# Side-chain substitutions in a minibinder for cobaltochelatase

The target is cobaltochelatase, possibly a single domain of it: MTDANADDLTPNLPEVVAEIRALFERYEKALVEKDVDVLDATFWNSPYTIRYAMNEMGYGFEAIHQHRVNRKPGTRHKGEPRRVEILTLGRRFATVNYEYHVRDSDLIGRQSQSWVNFPDVGWKVVAAHVSTTNGQPVW

The starting binder is: SDNMTDDELERELRRLARAYETVTEEEADELFRQFYRLFRRLRDRLAQAHAELAARGGRSAAIQRQIARLRRMAIEALSLMGNLRGDVV

Predicted starting complex, target first:
Amino acid sequence: MTDANADDLTPNLPEVVAEIRALFERYEKALVEKDVDVLDATFWNSPYTIRYAMNEMGYGFEAIHQHRVNRKPGTRHKGEPRRVEILTLGRRFATVNYEYHVRDSDLIGRQSQSWVNFPDVGWKVVAAHVSTTNGQPVW
Amino acid sequence: SDNMTDDELERELRRLARAYETVTEEEADELFRQFYRLFRRLRDRLAQAHAELAARGGRSAAIQRQIARLRRMAIEALSLMGNLRGDVV
Repeated sequence: MTDANADDLTPNLPEVVAEIRALFERYEKALVEKDVDVLDATFWNSPYTIRYAMNEMGYGFEAIHQHRVNRKPGTRHKGEPRRVEILTLGRRFATVNYEYHVRDSDLIGRQSQSWVNFPDVGWKVVAAHVSTTNGQPVW
Repeated sequence: SDNMTDDELERELRRLARAYETVTEEEADELFRQFYRLFRRLRDRLAQAHAELAARGGRSAAIQRQIARLRRMAIEALSLMGNLRGDVV
């Protein structure tokens, strides 16, 4: 039996946007609390999952998990949000693009997440990227 | 003093990088703020050096070498600041 919604790409169905926002907020809380169980549960357990951060290249779920458990000290609190842009396409795919002030600086953080709704495990992040800029090239 | 030499800026970067290797949760916010103050000085020095190079029509090997050195320091400082704020995704 095929999923009747498989080809539906209607953007920003309100209930799907609300679902993604709740998942995104839960993940952000888990970052602050260093809750590795929630962090791991948010990411797709697969060799194809990718996480990029400053000086960090995580290829596959196991590498991403090892980063979580070996994380060096540092705050996970973001500064004030500048923008949070949620795009959902039907009930299968979403992106979250998040700009925030980096605490104690004039720097801007930028984060992108790609989410997929898997039939058996629900919504998971399949790719994520964070970067920091001062609005200028780094020389 | 706000008028640190390039050698003094590099020594400060090395000091902060060493501090990063043993940083604790309690120290991380202050270390970030120290890196950010250094980064601002590097950013200002780069802007000044670029303006000086432009005033000479792009014709100064010494200023070009200064820019390359300052850029390497600024990239490292930004990278370590990112590590201190890095687990946000």

All structures and binding effects described here are computed, not measured.

## 1. Binder positions 32, 36 and 71

The first variant changes phenylalanine 32 to tyrosine, tyrosine 36 to phenylalanine and arginine 71 to tryptophan. In the parent, initially the starting design, Phe32 and Tyr36 lie against the target's Val102–Asp106 loop, with Tyr36 hydrogen-bonding to Asp106. Arg71 contacts target Trp139.

Predicted affinity decreases sharply, and no reliable complex emerges. Removing the Tyr36 hydroxyl may sacrifice hydrogen bonding, but the substitutions cannot be judged separately.

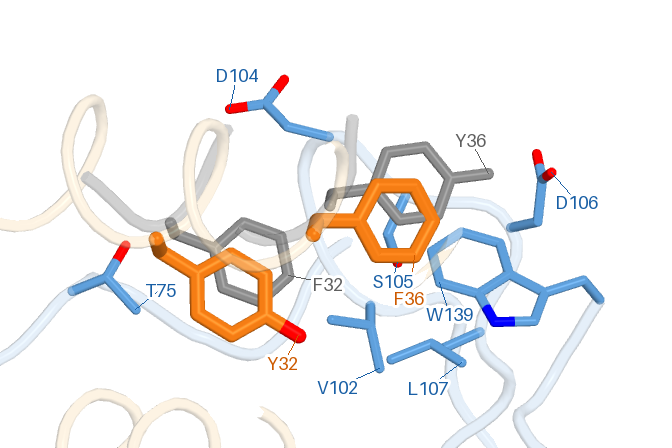
Tyrosine 36 to phenylalanine and phenylalanine 32 to tyrosine near target Val102 and Asp106, with old side chains gray, new ones orange and target residues blue. In every panel, a dashed line is a polar contact in that particular model; the discussion ignores those that don't recur across predictions.

## 2. Binder positions 83 and 85

The substitutions are asparagine 83 to glutamine and arginine 85 to glycine. Asn83 grazes target Asn55 and Arg71, while Arg85 rests on target Thr75, hydrogen-bonds to the Arg103 backbone and pairs with Asp104.

The modelled interaction gets weaker. Both new residues make only marginal contact, and binder Glu25 loses its bonds to target Gly74 and Arg76. In this parent, little seems to compensate for the arginine's interactions.

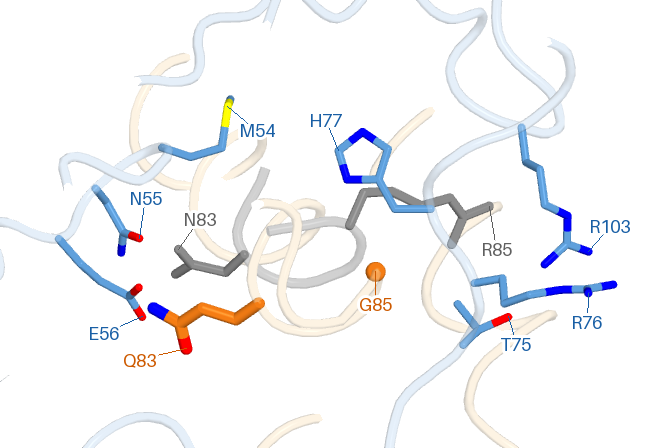
Arginine 85 to glycine and asparagine 83 to glutamine near target Asn55, Thr75 and Arg103.

## 3. Binder positions 28 and 84

This variant changes alanine 28 to lysine and leucine 84 to tyrosine. Ala28 brushes target Gly74, and Leu84 forms a backbone hydrogen bond with target Thr75.

The predicted effect is strongly negative, leaving the binder's placement uncertain. Both side chains grow beside the same target loop, so crowding is possible.

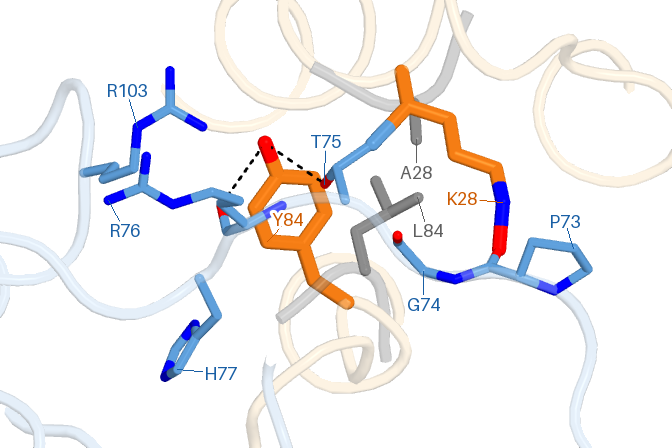
Leucine 84 to tyrosine and alanine 28 to lysine beside target Pro73 to His77.

## 4. Binder positions 20 and 28

Here the substitutions are tyrosine 20 to isoleucine and alanine 28 to glutamine. Tyr20 lies against target Lys72, and Ala28 sits at the edge of contact with Gly74.

Predicted affinity is essentially unchanged, and the parent is retained. Ile20 largely leaves Lys72, while Gln28 hydrogen-bonds to the backbone of target Pro73. Gains and losses along this loop may cancel.

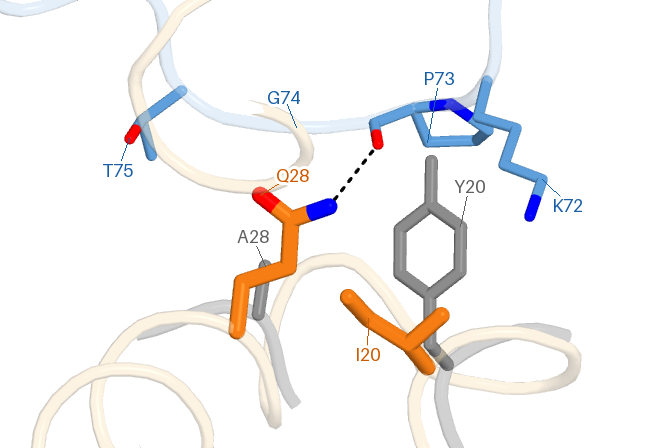
Alanine 28 to glutamine and tyrosine 20 to isoleucine beside target Lys72 to Thr75.

## 5. Binder positions 36, 78 and 87

The variant combines tyrosine 36 to histidine, leucine 78 to isoleucine and aspartate 87 to arginine. Tyr36 hydrogen-bonds to target Asp106, Leu78 skims a patch including target Leu107, and Asp87 forms salt bridges with target Arg51, Arg71 and Arg76.

It is predicted to bind much more weakly. His36 keeps the hydrogen bonds, Ile78 meets Leu107, and Arg87 pairs with target Glu56. Placing a long, positive side chain among the target's arginines is a plausible cause, although it is not tested alone.

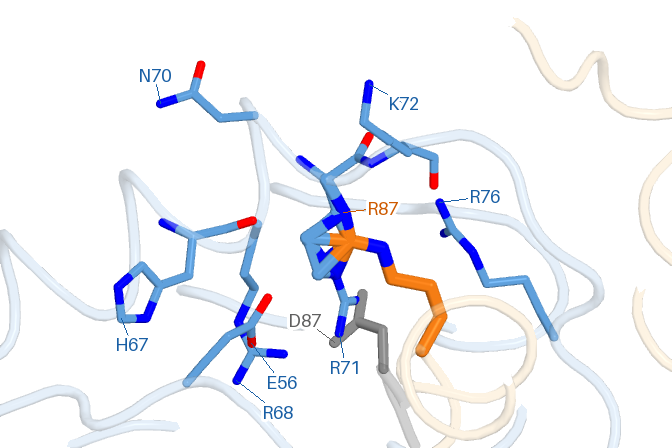
Aspartate 87 to arginine near target Glu56, Arg71 and Arg76.

## 6. Binder positions 32, 71 and 89

The changes are phenylalanine 32 to threonine, arginine 71 to asparagine and valine 89 to isoleucine. Phe32 covers target Val102, Asp104 and Ser105, and Arg71 reaches target Trp139. Val89, the binder's last residue, nestles among target Arg51, Gln111, Ala128 and Val130.

The predicted effect is negative. Ile89 preserves the valine's contacts and adds target His129, but Thr32 and Asn71 lose steady contact. These shorter side chains probably fail to span the gap.

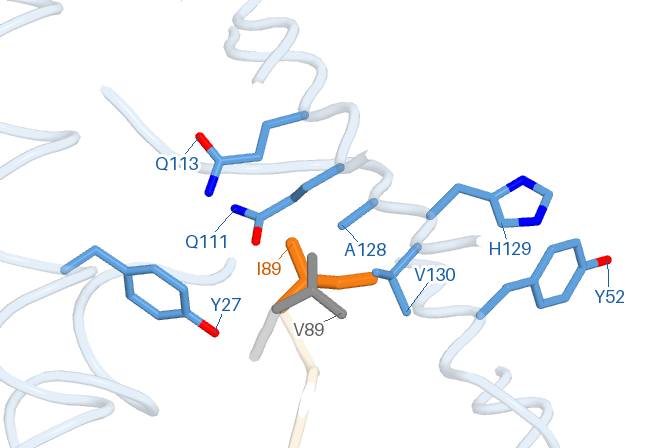
Valine 89 to isoleucine among target Gln111, Ala128, His129 and Val130.

## 7. Binder positions 39, 86 and 89

This variant changes phenylalanine 39 to lysine, glycine 86 to tyrosine and valine 89 to glutamine. Phe39 lightly touches target Leu107 and Asn134, and Gly86 passes close to target Arg51, Ala53 and Val130. Val89 fills its pocket, with its backbone bonded to target Tyr27, Arg51 and Arg68.

The modelled interaction gets far weaker. Lys39 remains peripheral and Tyr86 leans on target Arg71. Gln89 bonds to the target's Tyr52 backbone but loses Gln111, Ala128 and the hydrogen bond to Arg51. A polar side chain may suit this pocket poorly, and the tail may need glycine's flexibility.

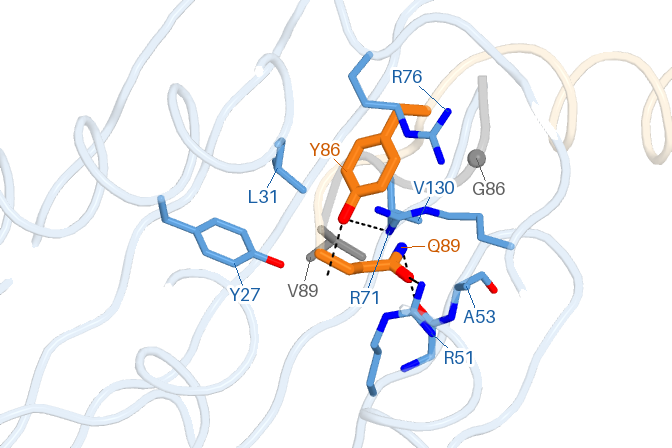
Valine 89 to glutamine and glycine 86 to tyrosine near target Arg51, Tyr52 and Arg71.

## 8. Binder positions 28, 39 and 88

The substitutions are alanine 28 to lysine, phenylalanine 39 to tyrosine and valine 88 to tyrosine. Ala28 and Phe39 have only glancing contacts, whereas Val88 sits against target Arg76, Lys78 and Val130.

Predicted affinity decreases. Lys28 and Tyr39 stay marginal, while Tyr88 turns to target His77 and Tyr100, keeping contact with Lys78. Binder residues 84 and 85 lose their hold on target Thr75, suggesting that the larger ring shifts the tail.

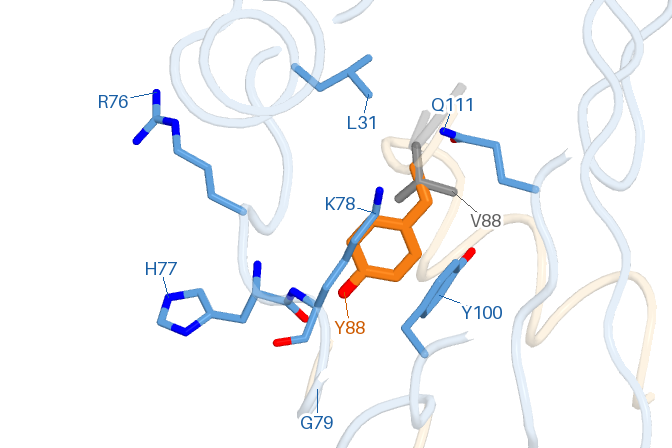
Valine 88 to tyrosine near target His77, Lys78 and Tyr100.

## 9. Binder positions 46 and 84

Here the changes are leucine 46 to alanine and leucine 84 to methionine. Leu46 has no consistent target contact, and Leu84 bonds to target Thr75 through its backbone.

The variant is predicted to bind more weakly. Met84 keeps that bond and Ala46 stays clear of the target, so the local contacts offer no explanation. Binder Phe32 slips off target Asp104 and Ser105, perhaps reflecting altered packing within the binder.

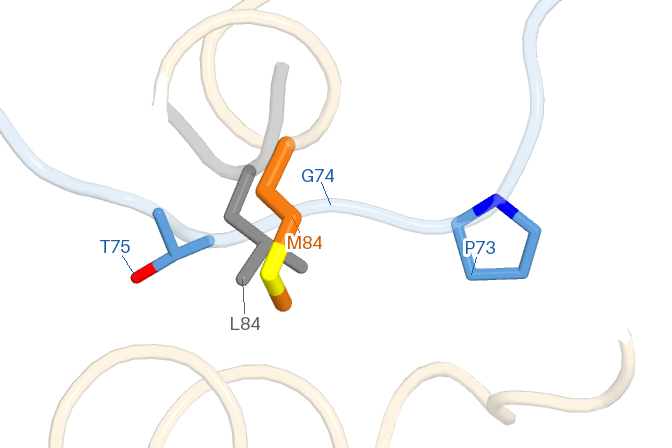
Leucine 84 to methionine beside target Pro73, Gly74 and Thr75.

## 10. Binder positions 32 and 81

This variant pairs phenylalanine 32 to tyrosine with methionine 81 to isoleucine. Phe32 rests on target Val102, Asp104 and Ser105, and Met81 on target Leu107.

The modelled interaction gets weaker. Tyr32 moves to target Thr75 and hydrogen-bonds to the Arg103 backbone, while Ile81 loses Leu107. The added hydroxyl may draw the ring from its seat, and isoleucine may lack methionine's reach.

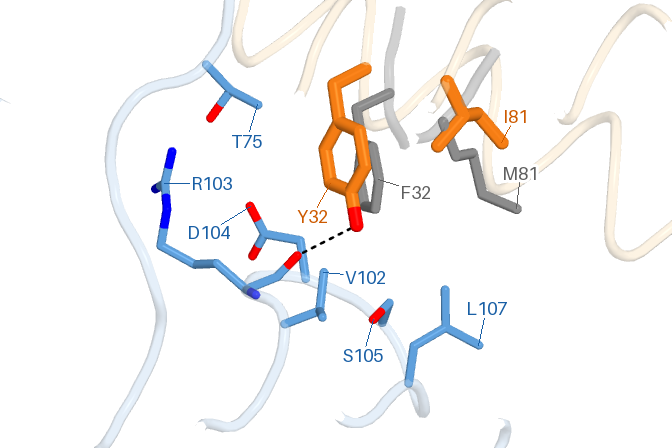
Phenylalanine 32 to tyrosine and methionine 81 to isoleucine near target Thr75, Arg103 and Leu107.

## 11. Binder positions 80, 83 and 87

The substitutions are leucine 80 to valine, asparagine 83 to glutamine and aspartate 87 to glycine. Leu80 makes no lasting target contact, Asn83 grazes target Asn55 and Arg71, and Asp87 pairs with target Arg51, Arg71 and Arg76.

Predicted affinity increases, and this variant becomes the parent. Val80 remains off the interface, Gln83 settles against target Met54, and Gly87 forms a backbone hydrogen bond with Met54. Glycine may let the tail fit closely enough to outweigh the lost salt bridges, although no substitution earns sole credit.

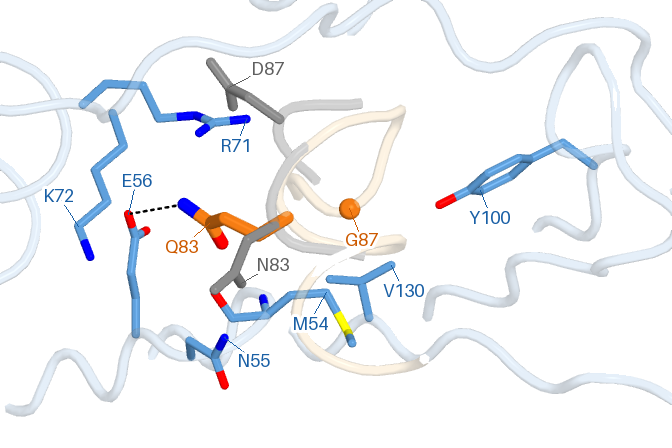
Aspartate 87 to glycine and asparagine 83 to glutamine near target Met54 and Arg71, with the old binder laid onto the new pose.

## 12. Binder positions 84 and 88

This variant changes leucine 84 to asparagine and valine 88 to serine. Leu84 bonds to the backbone of target Thr75, and Val88 now lies against target Leu31 and Arg76, its backbone bonded to Lys78.

The predicted effect is strongly negative, with no dependable binding arrangement. Both substitutions replace nonpolar groups with polar ones, possibly removing packing that holds the tail in place.

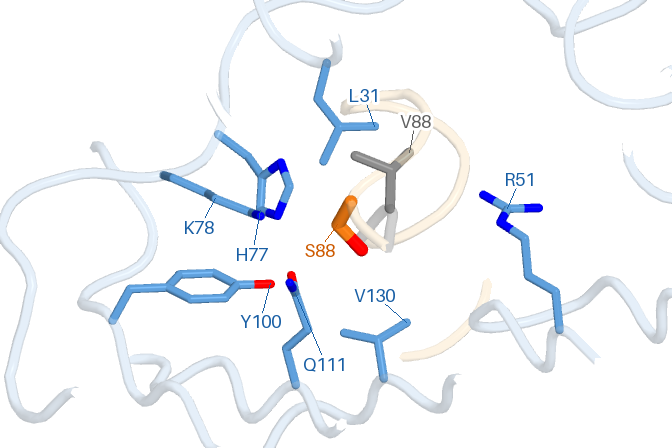
Valine 88 to serine near target Leu31, Lys78 and Val130.

## 13. Binder positions 47, 74 and 78

The changes are alanine 47 to serine, alanine 74 to isoleucine and leucine 78 to phenylalanine. Ala47 is off the interface, Ala74 touches target Trp139, and Leu78 contacts target Leu107, Thr132, Thr133 and Trp139.

This variant is predicted to bind more weakly. Ser47 and Ile74 make no steady contact, while Phe78 trades Leu107 and Trp139 for Asn134. Binder Phe39 also loses Trp139, suggesting that the added bulk displaces the tryptophan.

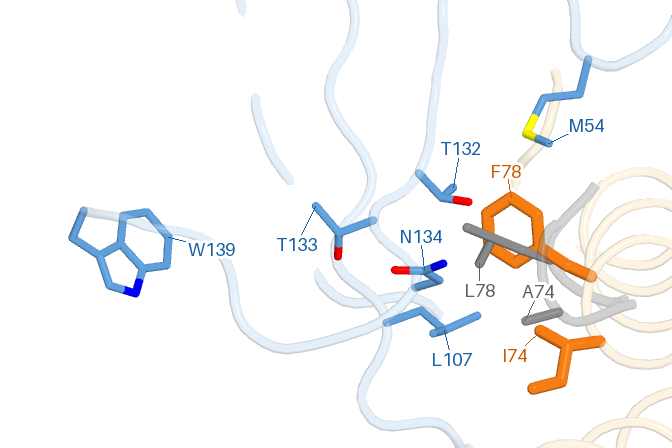
Leucine 78 to phenylalanine and alanine 74 to isoleucine near target Leu107, Asn134 and Trp139.

## 14. Binder positions 27 and 85

The variant combines glutamate 27 to glutamine with arginine 85 to glycine. Glu27 has no stable target contact. Arg85 lies along target Thr75, Val102 and Arg103 and pairs with Asp104.

The modelled interaction gets stronger, and both substitutions carry forward into the new parent. Gln27 stays off the interface and Gly85 only skims it, but binder Ala28 now meets target Gly74 and Arg76, and Tyr20 gains a backbone bond to target Lys72.

Removing the arginine may give this target loop room to settle. Gly85 accompanies a predicted loss in variant 2, so its value may depend on the tail already containing Gly87; a contribution from Gln27 cannot be excluded.

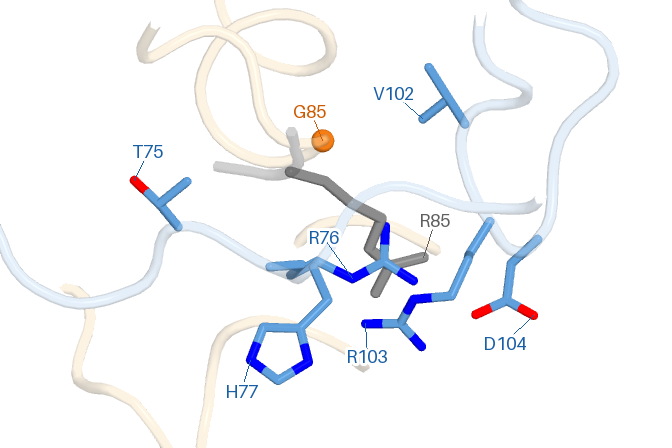
Arginine 85 to glycine near target Thr75, Arg76, Val102 and Asp104.

## 15. Binder positions 20, 39 and 84

The substitutions are tyrosine 20 to arginine, phenylalanine 39 to glutamine and leucine 84 to histidine. Tyr20 contacts target Lys72, Phe39 lies on target Asn134 and Trp139, and Leu84 now bonds to the backbone of target Arg76.

Predicted affinity decreases greatly, and the complex cannot be modelled reliably. Repulsion from Lys72 and lost nonpolar packing at positions 39 and 84 could each contribute.

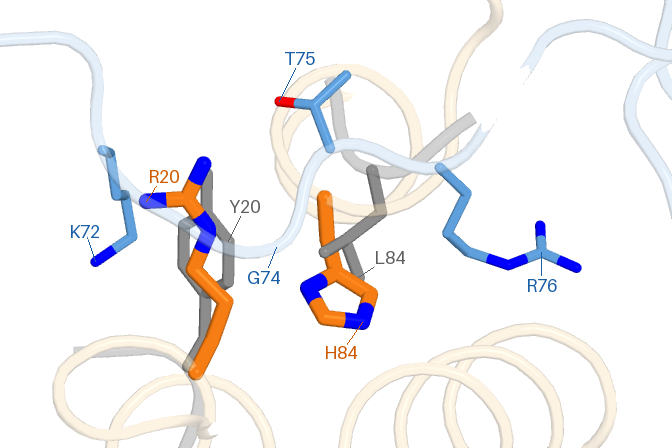
Leucine 84 to histidine and tyrosine 20 to arginine near target Lys72 and Arg76, with the variant laid onto the parent's pose.

## 16. Binder positions 25 and 36

This variant changes glutamate 25 to leucine and tyrosine 36 to methionine. Glu25 pairs with target Lys34 and hydrogen-bonds to the Gly74 backbone, while Tyr36 rests on target Ser105 and bonds to Asp106.

The modelled interaction gets much weaker, and no convincing placement remains. Neither replacement can reproduce the original side chain's polar bonds, which likely loosens both ends of this contact surface.

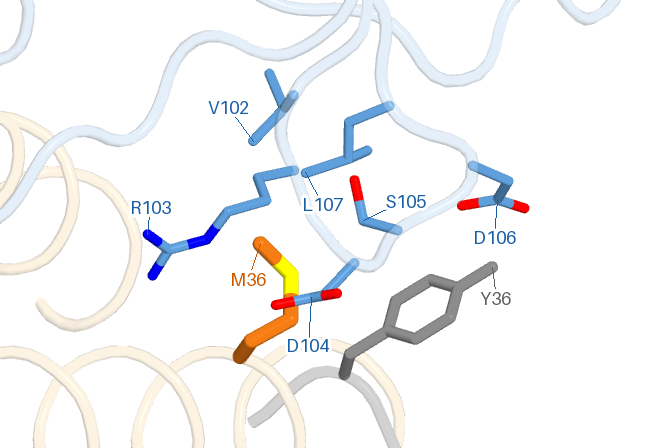
Tyrosine 36 to methionine beside target Ser105, Asp106 and Leu107.

## 17. Binder positions 32, 43 and 50

The changes are phenylalanine 32 to leucine, arginine 43 to phenylalanine and histidine 50 to aspartate. Phe32 contacts target Arg76, Val102, Asp104 and Ser105. Arg43 pairs with target Asp106, and His50 lies against target Trp139, bonding to its backbone.

The predicted effect is strongly negative, and the binding geometry is unresolved. Likely costs include reduced packing, a lost salt bridge and a negative charge near the end of the target chain.

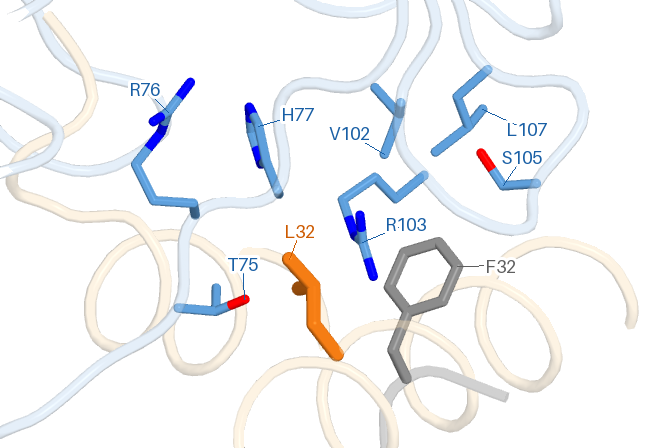
Phenylalanine 32 to leucine near target Arg76, Val102 and Ser105.

## The resulting design

Variant 14 is the best overall, with a confidently modelled interface and much higher predicted affinity than the start. It carries Gln27, Val80, Gln83, Gly85 and Gly87.

Its sequence is: SDNMTDDELERELRRLARAYETVTEEQADELFRQFYRLFRRLRDRLAQAHAELAARGGRSAAIQRQIARLRRMAIEALSVMGQLGGGVV

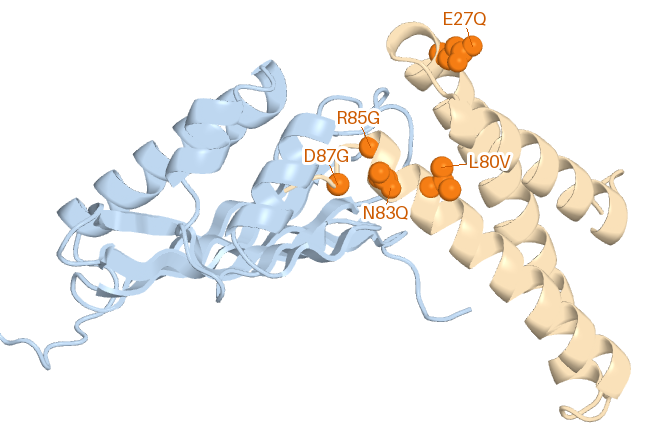
The final complex, with the target pale blue, the binder pale orange and side chains that differ from the start as orange spheres.

## What the predictions favor

Because substitutions occur in groups, preferences at single positions are inferences. The predictions favor a flexible binder tail, with glycines at 85 to 87 permitting backbone bonds to target Met54 and Arg76. Compact nonpolar residues follow: Val88 against target Leu31, and Val89 beside target Ala128 and Val130. Before the glycines, Gln83 meets target Met54, and leucine fares best at 84.

On the binder's second helix, they favor an acid at 25 for target Lys34, phenylalanine at 32 against target Val102, and a hydrogen-bonding tyrosine at 36 and arginine at 43 for target Asp106. Binder Phe39, Leu46, His50, Arg71, Ile75 and the small Ala74 surround target Trp139, while nonpolar Leu78 and Met81 cover target Leu107.

The predictions argue against bulky side chains in the tail, a positive charge at 87, polar replacements at 84, 88 or 89, added bulk at 74 and 78, and removal of the polar groups at 25, 36 and 43. Salt bridges from the tail appear dispensable when its backbone can fit closely against the target.